Minibinder mutations against a Bacillales MerR family transcriptional regulator

Target, a MerR family transcriptional regulator from Bacillales: MYTVKEVAKKLELSEHAVRYYTDMELIPGVVRDSNNARLFNEESLNWLVGVKILKQCGMSLEDIKTYIDLCLEGDSTIQERYEIIRRQKERALLQLQEAKHRADYMEAKADYYLSIIKGDIVDGSNPAKWALENPAVPDFGLAAAAAKTQQR

Starting binder: GNYGEVNMDAVDEFIDRLRRNPDDDDARSRLMNEVDDFFIGHDAPDEHKQFIEALKKKDYDRALELIRKLL

The two are predicted to dock like this:
Amino acid sequence: MYTVKEVAKKLELSEHAVRYYTDMELIPGVVRDSNNARLFNEESLNWLVGVKILKQCGMSLEDIKTYIDLCLEGDSTIQERYEIIRRQKERALLQLQEAKHRADYMEAKADYYLSIIKGDIVDGSNPAKWALENPAVPDFGLAAAAAKTQQR
Amino acid sequence: GNYGEVNMDAVDEFIDRLRRNPDDDDARSRLMNEVDDFFIGHDAPDEHKQFIEALKKKDYDRALELIRKLL
Repeated sequence: MYTVKEVAKKLELSEHAVRYYTDMELIPGVVRDSNNARLFNEESLNWLVGVKILKQCGMSLEDIKTYIDLCLEGDSTIQERYEIIRRQKERALLQLQEAKHRADYMEAKADYYLSIIKGDIVDGSNPAKWALENPAVPDFGLAAAAAKTQQR
Repeated sequence: GNYGEVNMDAVDEFIDRLRRNPDDDDARSRLMNEVDDFFIGHDAPDEHKQFIEALKKKDYDRALELIRKLL
């Protein structure tokens, strides 16, 4: 049997997180000793590893608890468990796509600034400069078109 | 992340989606992700469990009350 401190060290979790997950009733088989201290066995540690990983993947504690409860019901719930994991996969793939889009945009903007630094082009993407260069016709539509061209 | 902090604009939007469609699993999942670190940061597992139960009962006013109680 392991204490909260031993579990936290083994799993690289804070003692607070270990206690909190137990208080949320996520971890099967946690017992109390005569001093009311939480005690964990090897199975409880395996469940905690799973909670840590699923939380890192963006699952809420409620979804993790539902998933664990379905696991405890046995093979009759395999399709339900698949559906939970499938939805998390789709969310993670969407987040990956959004992160890639941001990275692509920043790469293009960085390349644009390198071209300015090398002297190959002039800075056309600074909104403060747009107002100063043409006070009679400050046109955000022209600025938007210039910015769009620079992102290529 | 930001333990003890919560984006109330996001919470309100997801609750509005759930009021319109209680079967909106995306809104429910995003709402739960938004509040997890808030309840963890306040060391409030009982309120966290009550929040989850309020959502299951579609008692969105109670769910919001539980968040506001800790703000």

All structures and effects described here come from computation, and none has been measured experimentally.

Mutant 1. Met32Thr is flagged as probably indistinguishable in predicted binding from the template, the best design so far and at present the starting binder. In binder helix 2, Met32 only grazes target Ser60 and Glu62, whereas threonine hydrogen-bonds to Ser60. Binder Asp36 gains contact with target Lys55, but the backbone of binder Phe39 loses its hydrogen bond to target Tyr20. These changes may cancel, and Met32 stays.

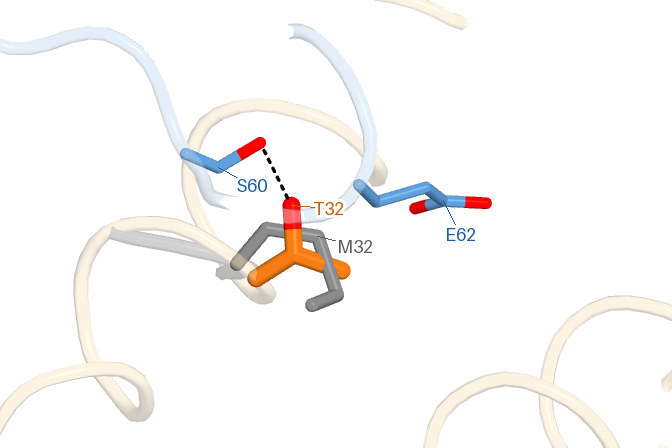
Met32Thr beside target Ser60 and Glu62, with the old side chain in gray, the new one in orange and target residues in blue. Throughout, dashed lines are the polar contacts of just the one model drawn; a bond that most other predictions lack is treated as absent in the text.

Mutant 2. Following Asp36Thr, the target is predicted to be bound less well than by the template. Asp36, in helix 2, rests against target Ser60 and Leu61 and hydrogen-bonds to the Leu61 backbone. Threonine keeps only the Leu61 packing, and the bond from binder Phe39 to target Tyr20 also goes. The shorter, branched side chain probably cannot reach the backbone as the carboxylate does, so Asp36 is kept.

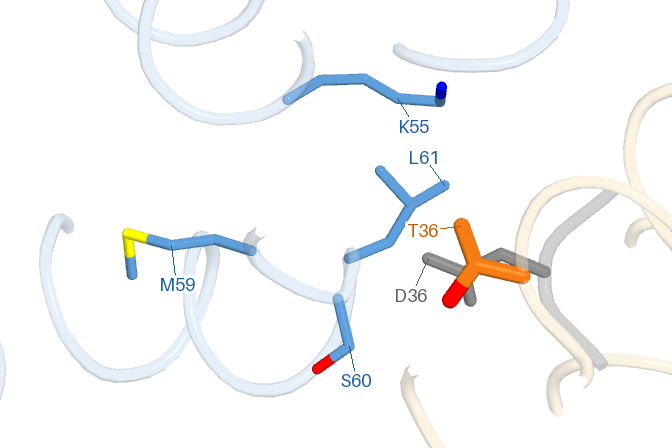
Asp36Thr with target Lys55, Met59, Ser60 and Leu61.

Mutant 3. Pro45Ile, when placed in the template, shifts predicted binding favorably. Both residues lie against target Tyr20, Asp23 and Met24 from binder helix 3. With the partners unchanged, the gain plausibly comes from isoleucine fitting the aromatic ring and the methionine more snugly. This mutant becomes the template.

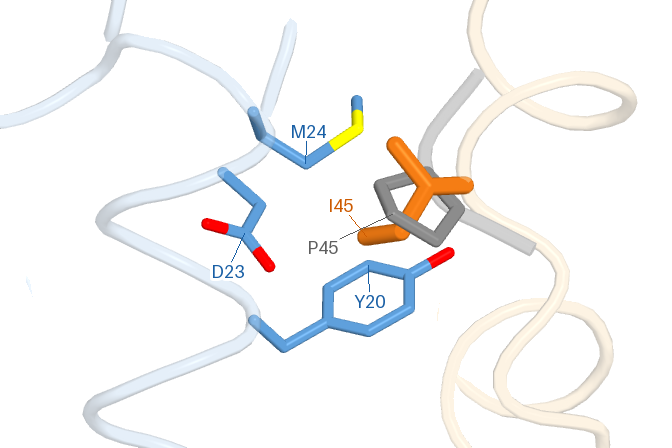
Pro45Ile with target Tyr20, Asp23 and Met24.

Mutant 4. Ile40Phe is flagged as a probable gain in predicted affinity over the template. Ile40, in helix 2, touches target Tyr20 and makes a backbone hydrogen bond to target His16. Phenylalanine keeps both and also packs against His16 and Ala17, suggesting that the ring covers surface that isoleucine leaves open. Target Lys55 meanwhile switches its salt bridge from binder Asp37 to Asp36. The template is now Ile40Phe/Pro45Ile.

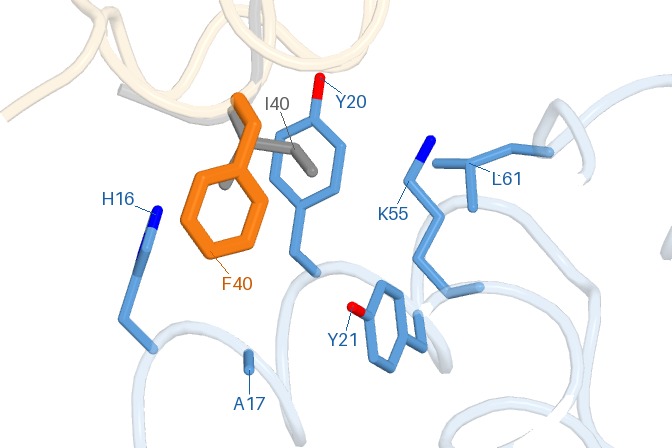
Ile40Phe with nearby target residues, including His16, Ala17 and Tyr20.

Mutant 5. With Asp36Thr made in this newer template, the target is expected to be bound far less well. Threonine again keeps only the packing on target Leu61, this time giving up the Lys55 salt bridge as well as the Ser60 contact and the backbone hydrogen bond. Binder Asp37 takes back target Lys55 and binder Asn33 bonds to the target Ser60 backbone, without making up the loss. The added role of Asp36 may explain why removing it now costs more.

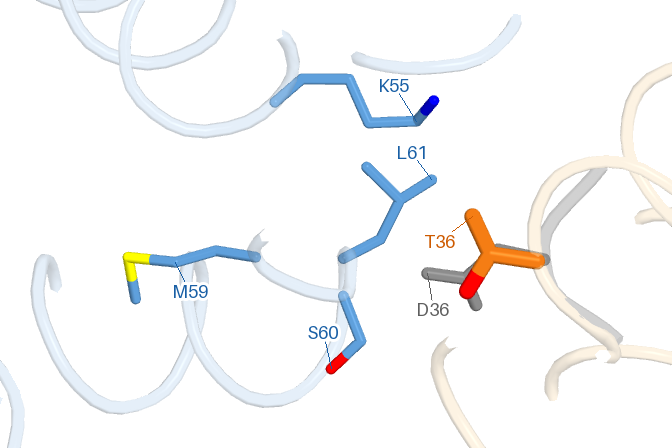
Asp36Thr in the Ile40Phe/Pro45Ile background, with target Lys55, Met59, Ser60 and Leu61.

Mutant 6. Asp36Glu shifts computed binding unfavorably. Glutamate preserves the salt bridge to target Lys55 and the hydrogen bond to the Leu61 backbone, and packs on both residues. However, it leaves target Ser60, and binder Phe39 loses its bond to target Tyr20. Charge alone seems insufficient here, as the extra methylene may push helix 2 out of its seat. Asp36 remains.

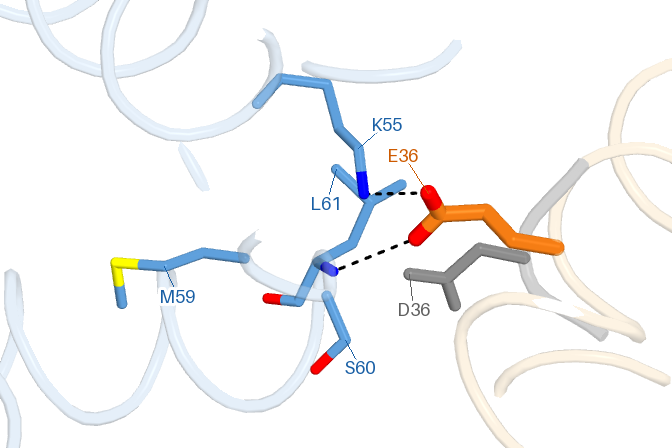
Asp36Glu with target Lys55, Met59, Ser60 and Leu61.

Mutant 7. Phe40Val is flagged as probably much looser than the template in the model. Valine retains the backbone hydrogen bond to target His16 and the contact with Tyr20, but no longer packs on His16 or Ala17. Binder Ile45 also comes away from target Met24. A side chain this small probably underfills the site and unsettles the neighboring packing, so Phe40 stays.

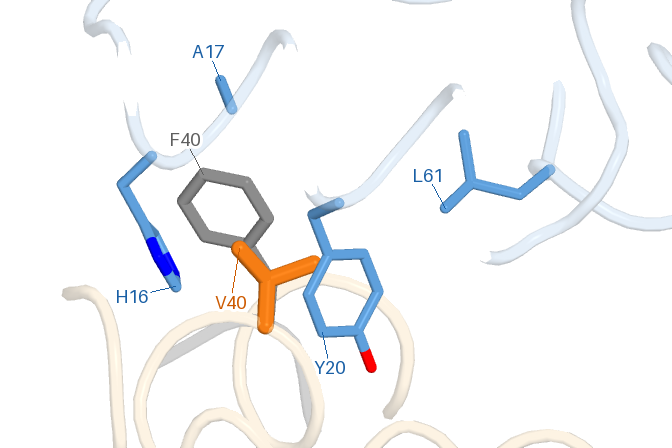
Phe40Val with target His16, Ala17, Tyr20 and Leu61.

Mutant 8. Following Ile45Trp, the target is predicted to be held less well than by the template. Tryptophan keeps the contacts with target Tyr20, Asp23 and Met24 and even adds a hydrogen bond to Asp23. The contacts therefore do not explain the drop, though the indole may be too bulky to sit comfortably. Ile45 is retained.

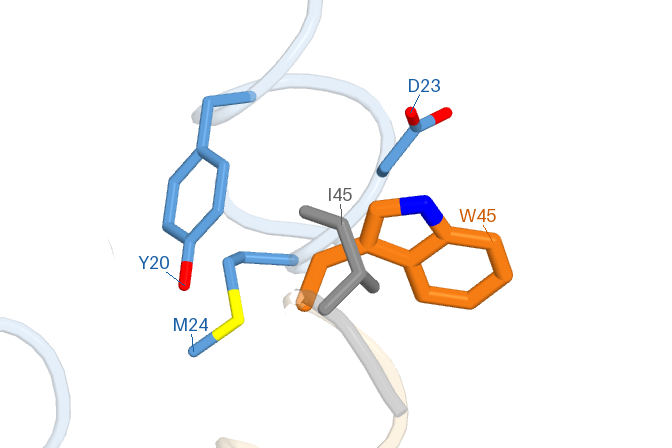
Ile45Trp with target Tyr20, Asp23 and Met24.

Mutant 9. Met32Glu, placed in the template, moves predicted binding in a favorable direction. Where methionine hardly makes contact, glutamate hydrogen-bonds to target Ser60 and packs on Glu62, despite lying near the like charge of Asp63. Binder Arg28 moves its salt bridge from target Glu62 to Asp63, binder Asp25 pairs with target Arg87, and binder Arg30 settles against target Arg91. Threonine also bonded to Ser60 without a gain, so the benefit may lie in this wider rearrangement. The template becomes Met32Glu/Ile40Phe/Pro45Ile.

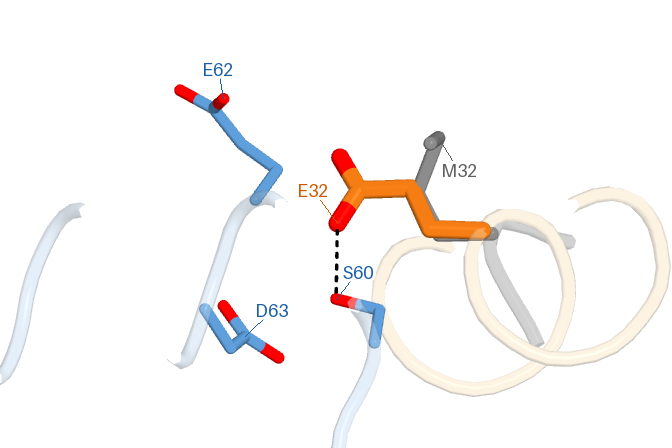
Met32Glu with target Ser60, Glu62 and Asp63.

Mutant 10. Phe38Leu is flagged as likely to match the template in predicted affinity. Although position 38 is in helix 2, neither side chain makes a lasting contact with the target, which probably explains the tolerance. The mutation is not carried forward.

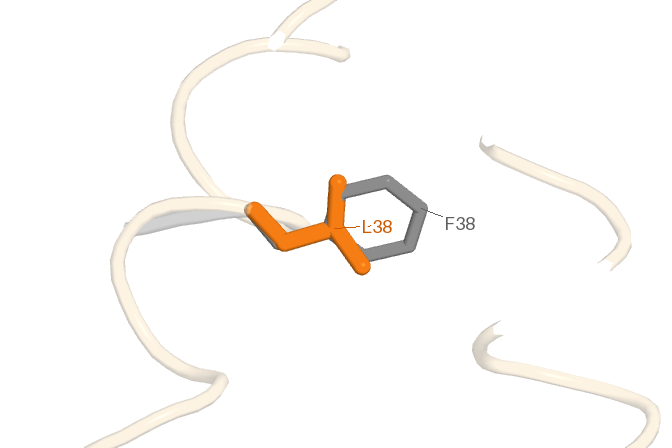
Phe38Leu, with no target residue close enough to be drawn.

Mutant 11. After Phe39Leu, the target is expected to be bound far worse than by the template, and the mutant cannot be placed on it with any confidence. In the template, Phe39 hydrogen-bonds to target Tyr20 through its backbone, which leucine could in principle do too. The ring may instead support the binder's own helix packing, though the contacts cannot establish this. Phe39 is kept.

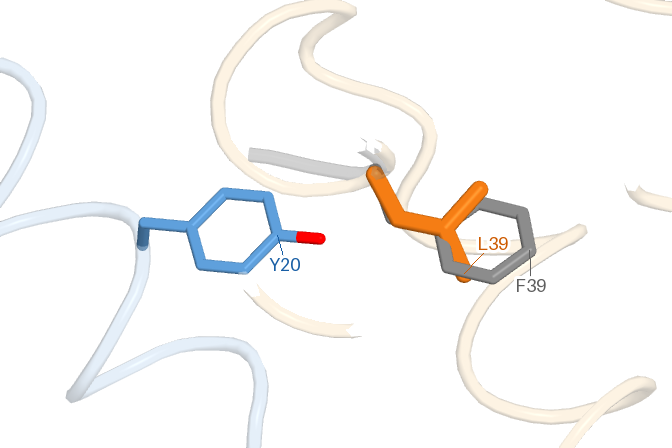
Phe39Leu near target Tyr20, with the mutant laid onto the template's pose.

Mutant 12. Asn7Asp leaves modelled binding about where it was. This binder loop position has no persistent target contact before or after, so the new charge appears to find no partner. The template is unchanged.

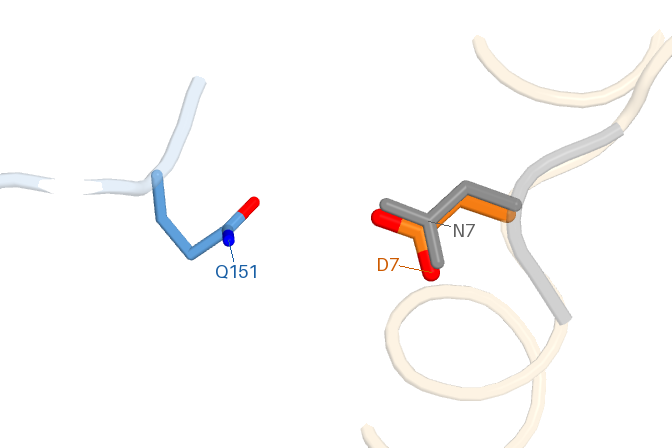
Asn7Asp with target Gln151.

Mutant 13. Lys69Gln is flagged as probably no different from the template in computed binding. Neither residue engages the target from this position in helix 4, so the lost charge seems to matter little. Lys69 stays.

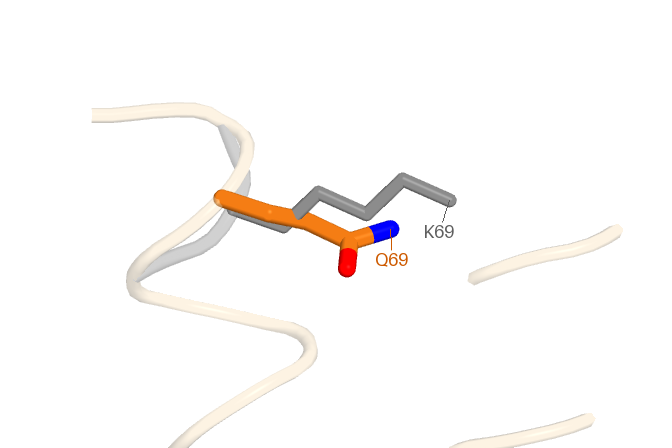
Lys69Gln, with no target residue within drawing range.

Mutant 14. Following Arg68Lys, the target is predicted to be bound about as well as by the template. The swap conserves the charge at another helix 4 position that has no stable target contact either way. It is not adopted.

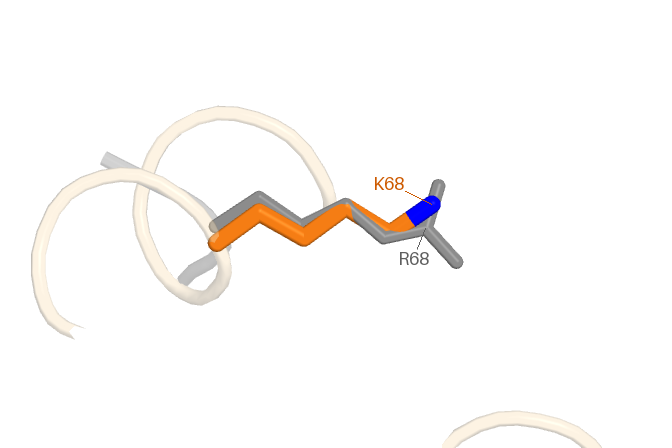
Arg68Lys, with no target residue near enough to show.

Mutant 15. Arg30Thr, when placed in the template, leaves predicted binding essentially as it was. Arg30, in helix 2, lies against target Arg91, which threonine only brushes. That packing between like-charged side chains appears to be worth little. The template keeps Arg30.

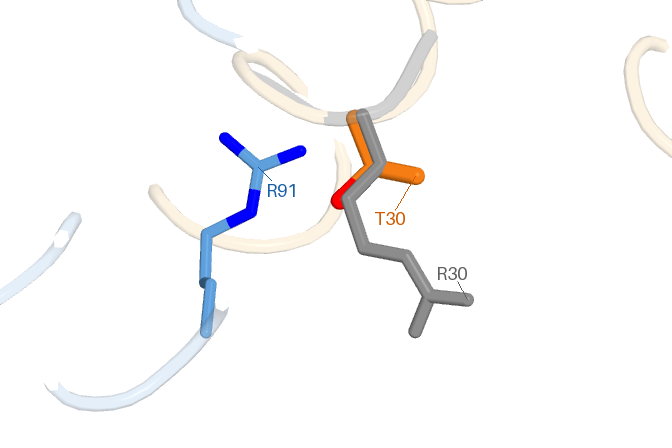
Arg30Thr with target Arg91.

Mutant 16. Ile45Phe is flagged as a probable large loss in predicted affinity. Phenylalanine still meets target Tyr20 and Asp23 but loses Met24, which isoleucine and tryptophan both touch. A flat, rigid ring seems a poor match for this patch, and Ile45 stays.

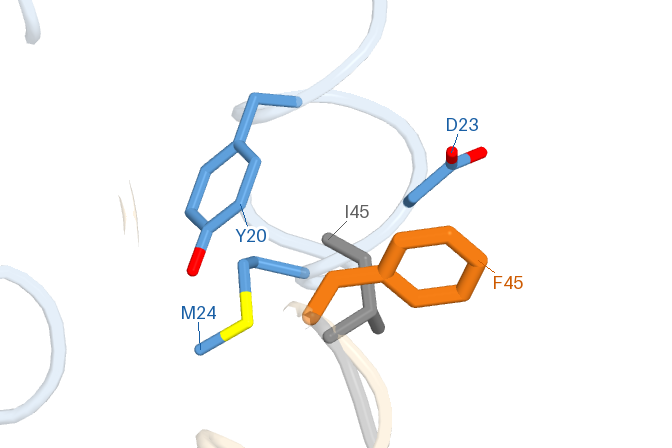
Ile45Phe with target Tyr20, Asp23 and Met24.

Mutant 17. With Ile45Met, the target is expected to be bound less well than by the template. Methionine keeps the contacts with target Tyr20, Asp23 and Met24, but binder Lys49 loses its salt bridge to target Glu25. Taken with the other mutations here, this suggests that the compact, branched shape of isoleucine matters more than hydrophobicity alone. Ile45 is again retained.

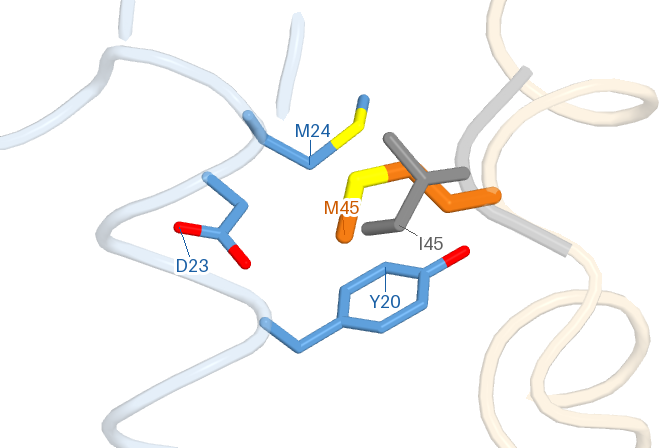
Ile45Met with target Tyr20, Asp23 and Met24.

Mutant 18. Arg28Asp shifts predicted binding sharply for the worse. Arg28, in helix 2, forms a salt bridge with target Asp63, whereas aspartate finds no lasting partner. Binder Asp25 loses target Arg87, and binder Ser29 trades its hydrogen bonds to target Asp63 and Arg91 for simple packing on Arg91. New salt bridges from binder Arg30 to target Glu98 and from binder Glu32 to target Arg91 do not compensate. Reversing the charge near an acidic patch probably displaces this part of the helix, so Arg28 is kept.

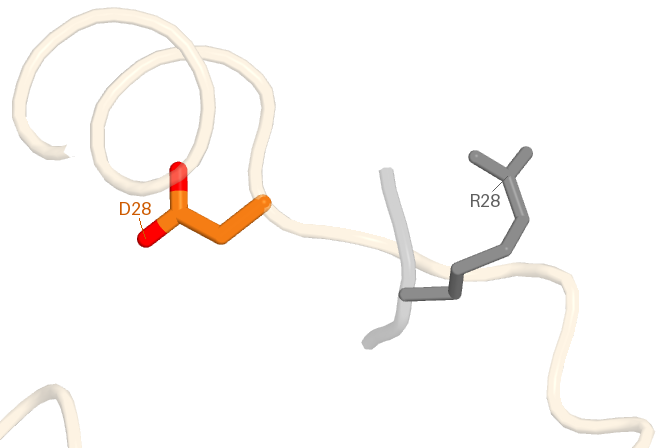
Arg28Asp, with the template laid onto the mutant's pose and no target residue close enough to be drawn.

Mutant 19. Phe40Leu is flagged as probably on a par with the template in predicted binding. Leucine loses target Ala17 but keeps the backbone hydrogen bond to His16 and packs on His16 and Tyr20. Isoleucine and valine both lack the His16 packing, so reaching that residue seems more important than aromaticity or touching Ala17. Phe40 stays.

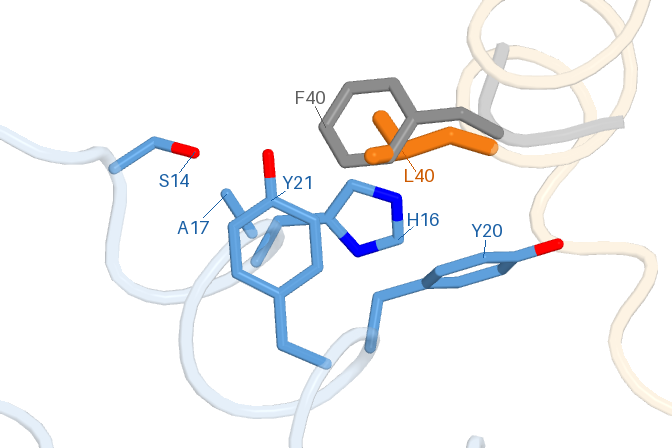
Phe40Leu with nearby target residues, including His16, Ala17 and Tyr20.

The best design overall is Met32Glu/Ile40Phe/Pro45Ile, which is predicted to bind far better than the starting binder and has a confidently modelled interface.

Final binder: GNYGEVNMDAVDEFIDRLRRNPDDDDARSRLENEVDDFFFGHDAIDEHKQFIEALKKKDYDRALELIRKLL

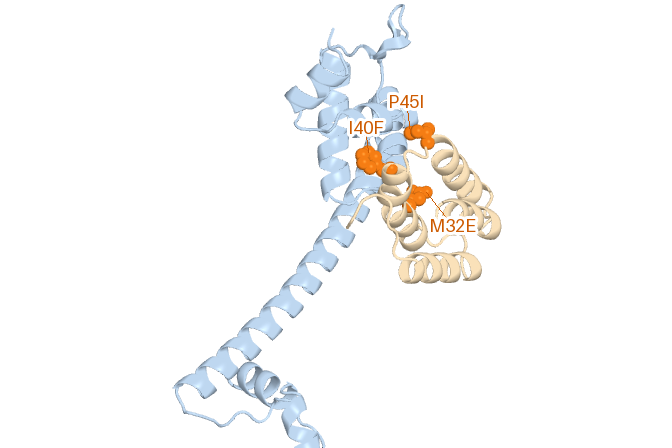
The final complex, with the target in pale blue, the binder in pale orange and the side chains that differ from the start as orange spheres.

Against this target, the predictions favor close hydrophobic packing on its His16, Tyr20 and Met24. Binder position 40 does best with phenylalanine or leucine, both of which reach target His16, and position 45 with isoleucine. Phe39 is worth preserving, possibly for structural reasons. Binder His48 and Lys49 also meet this patch in the model but are untested.

On the polar part of the interface, the predictions favor Asp36, short and acidic, for target Lys55 and the Leu61 backbone, Glu32 beside target Ser60 and Glu62, and a positive Arg28 facing target Asp63. They argue against threonine or glutamate at binder position 36, leucine at 39, the beta-branched valine or isoleucine at 40, proline, methionine or the aromatics tried at 45, and aspartate at 28. The mutations tried at binder positions 7, 30, 38, 68 and 69 make little predicted difference.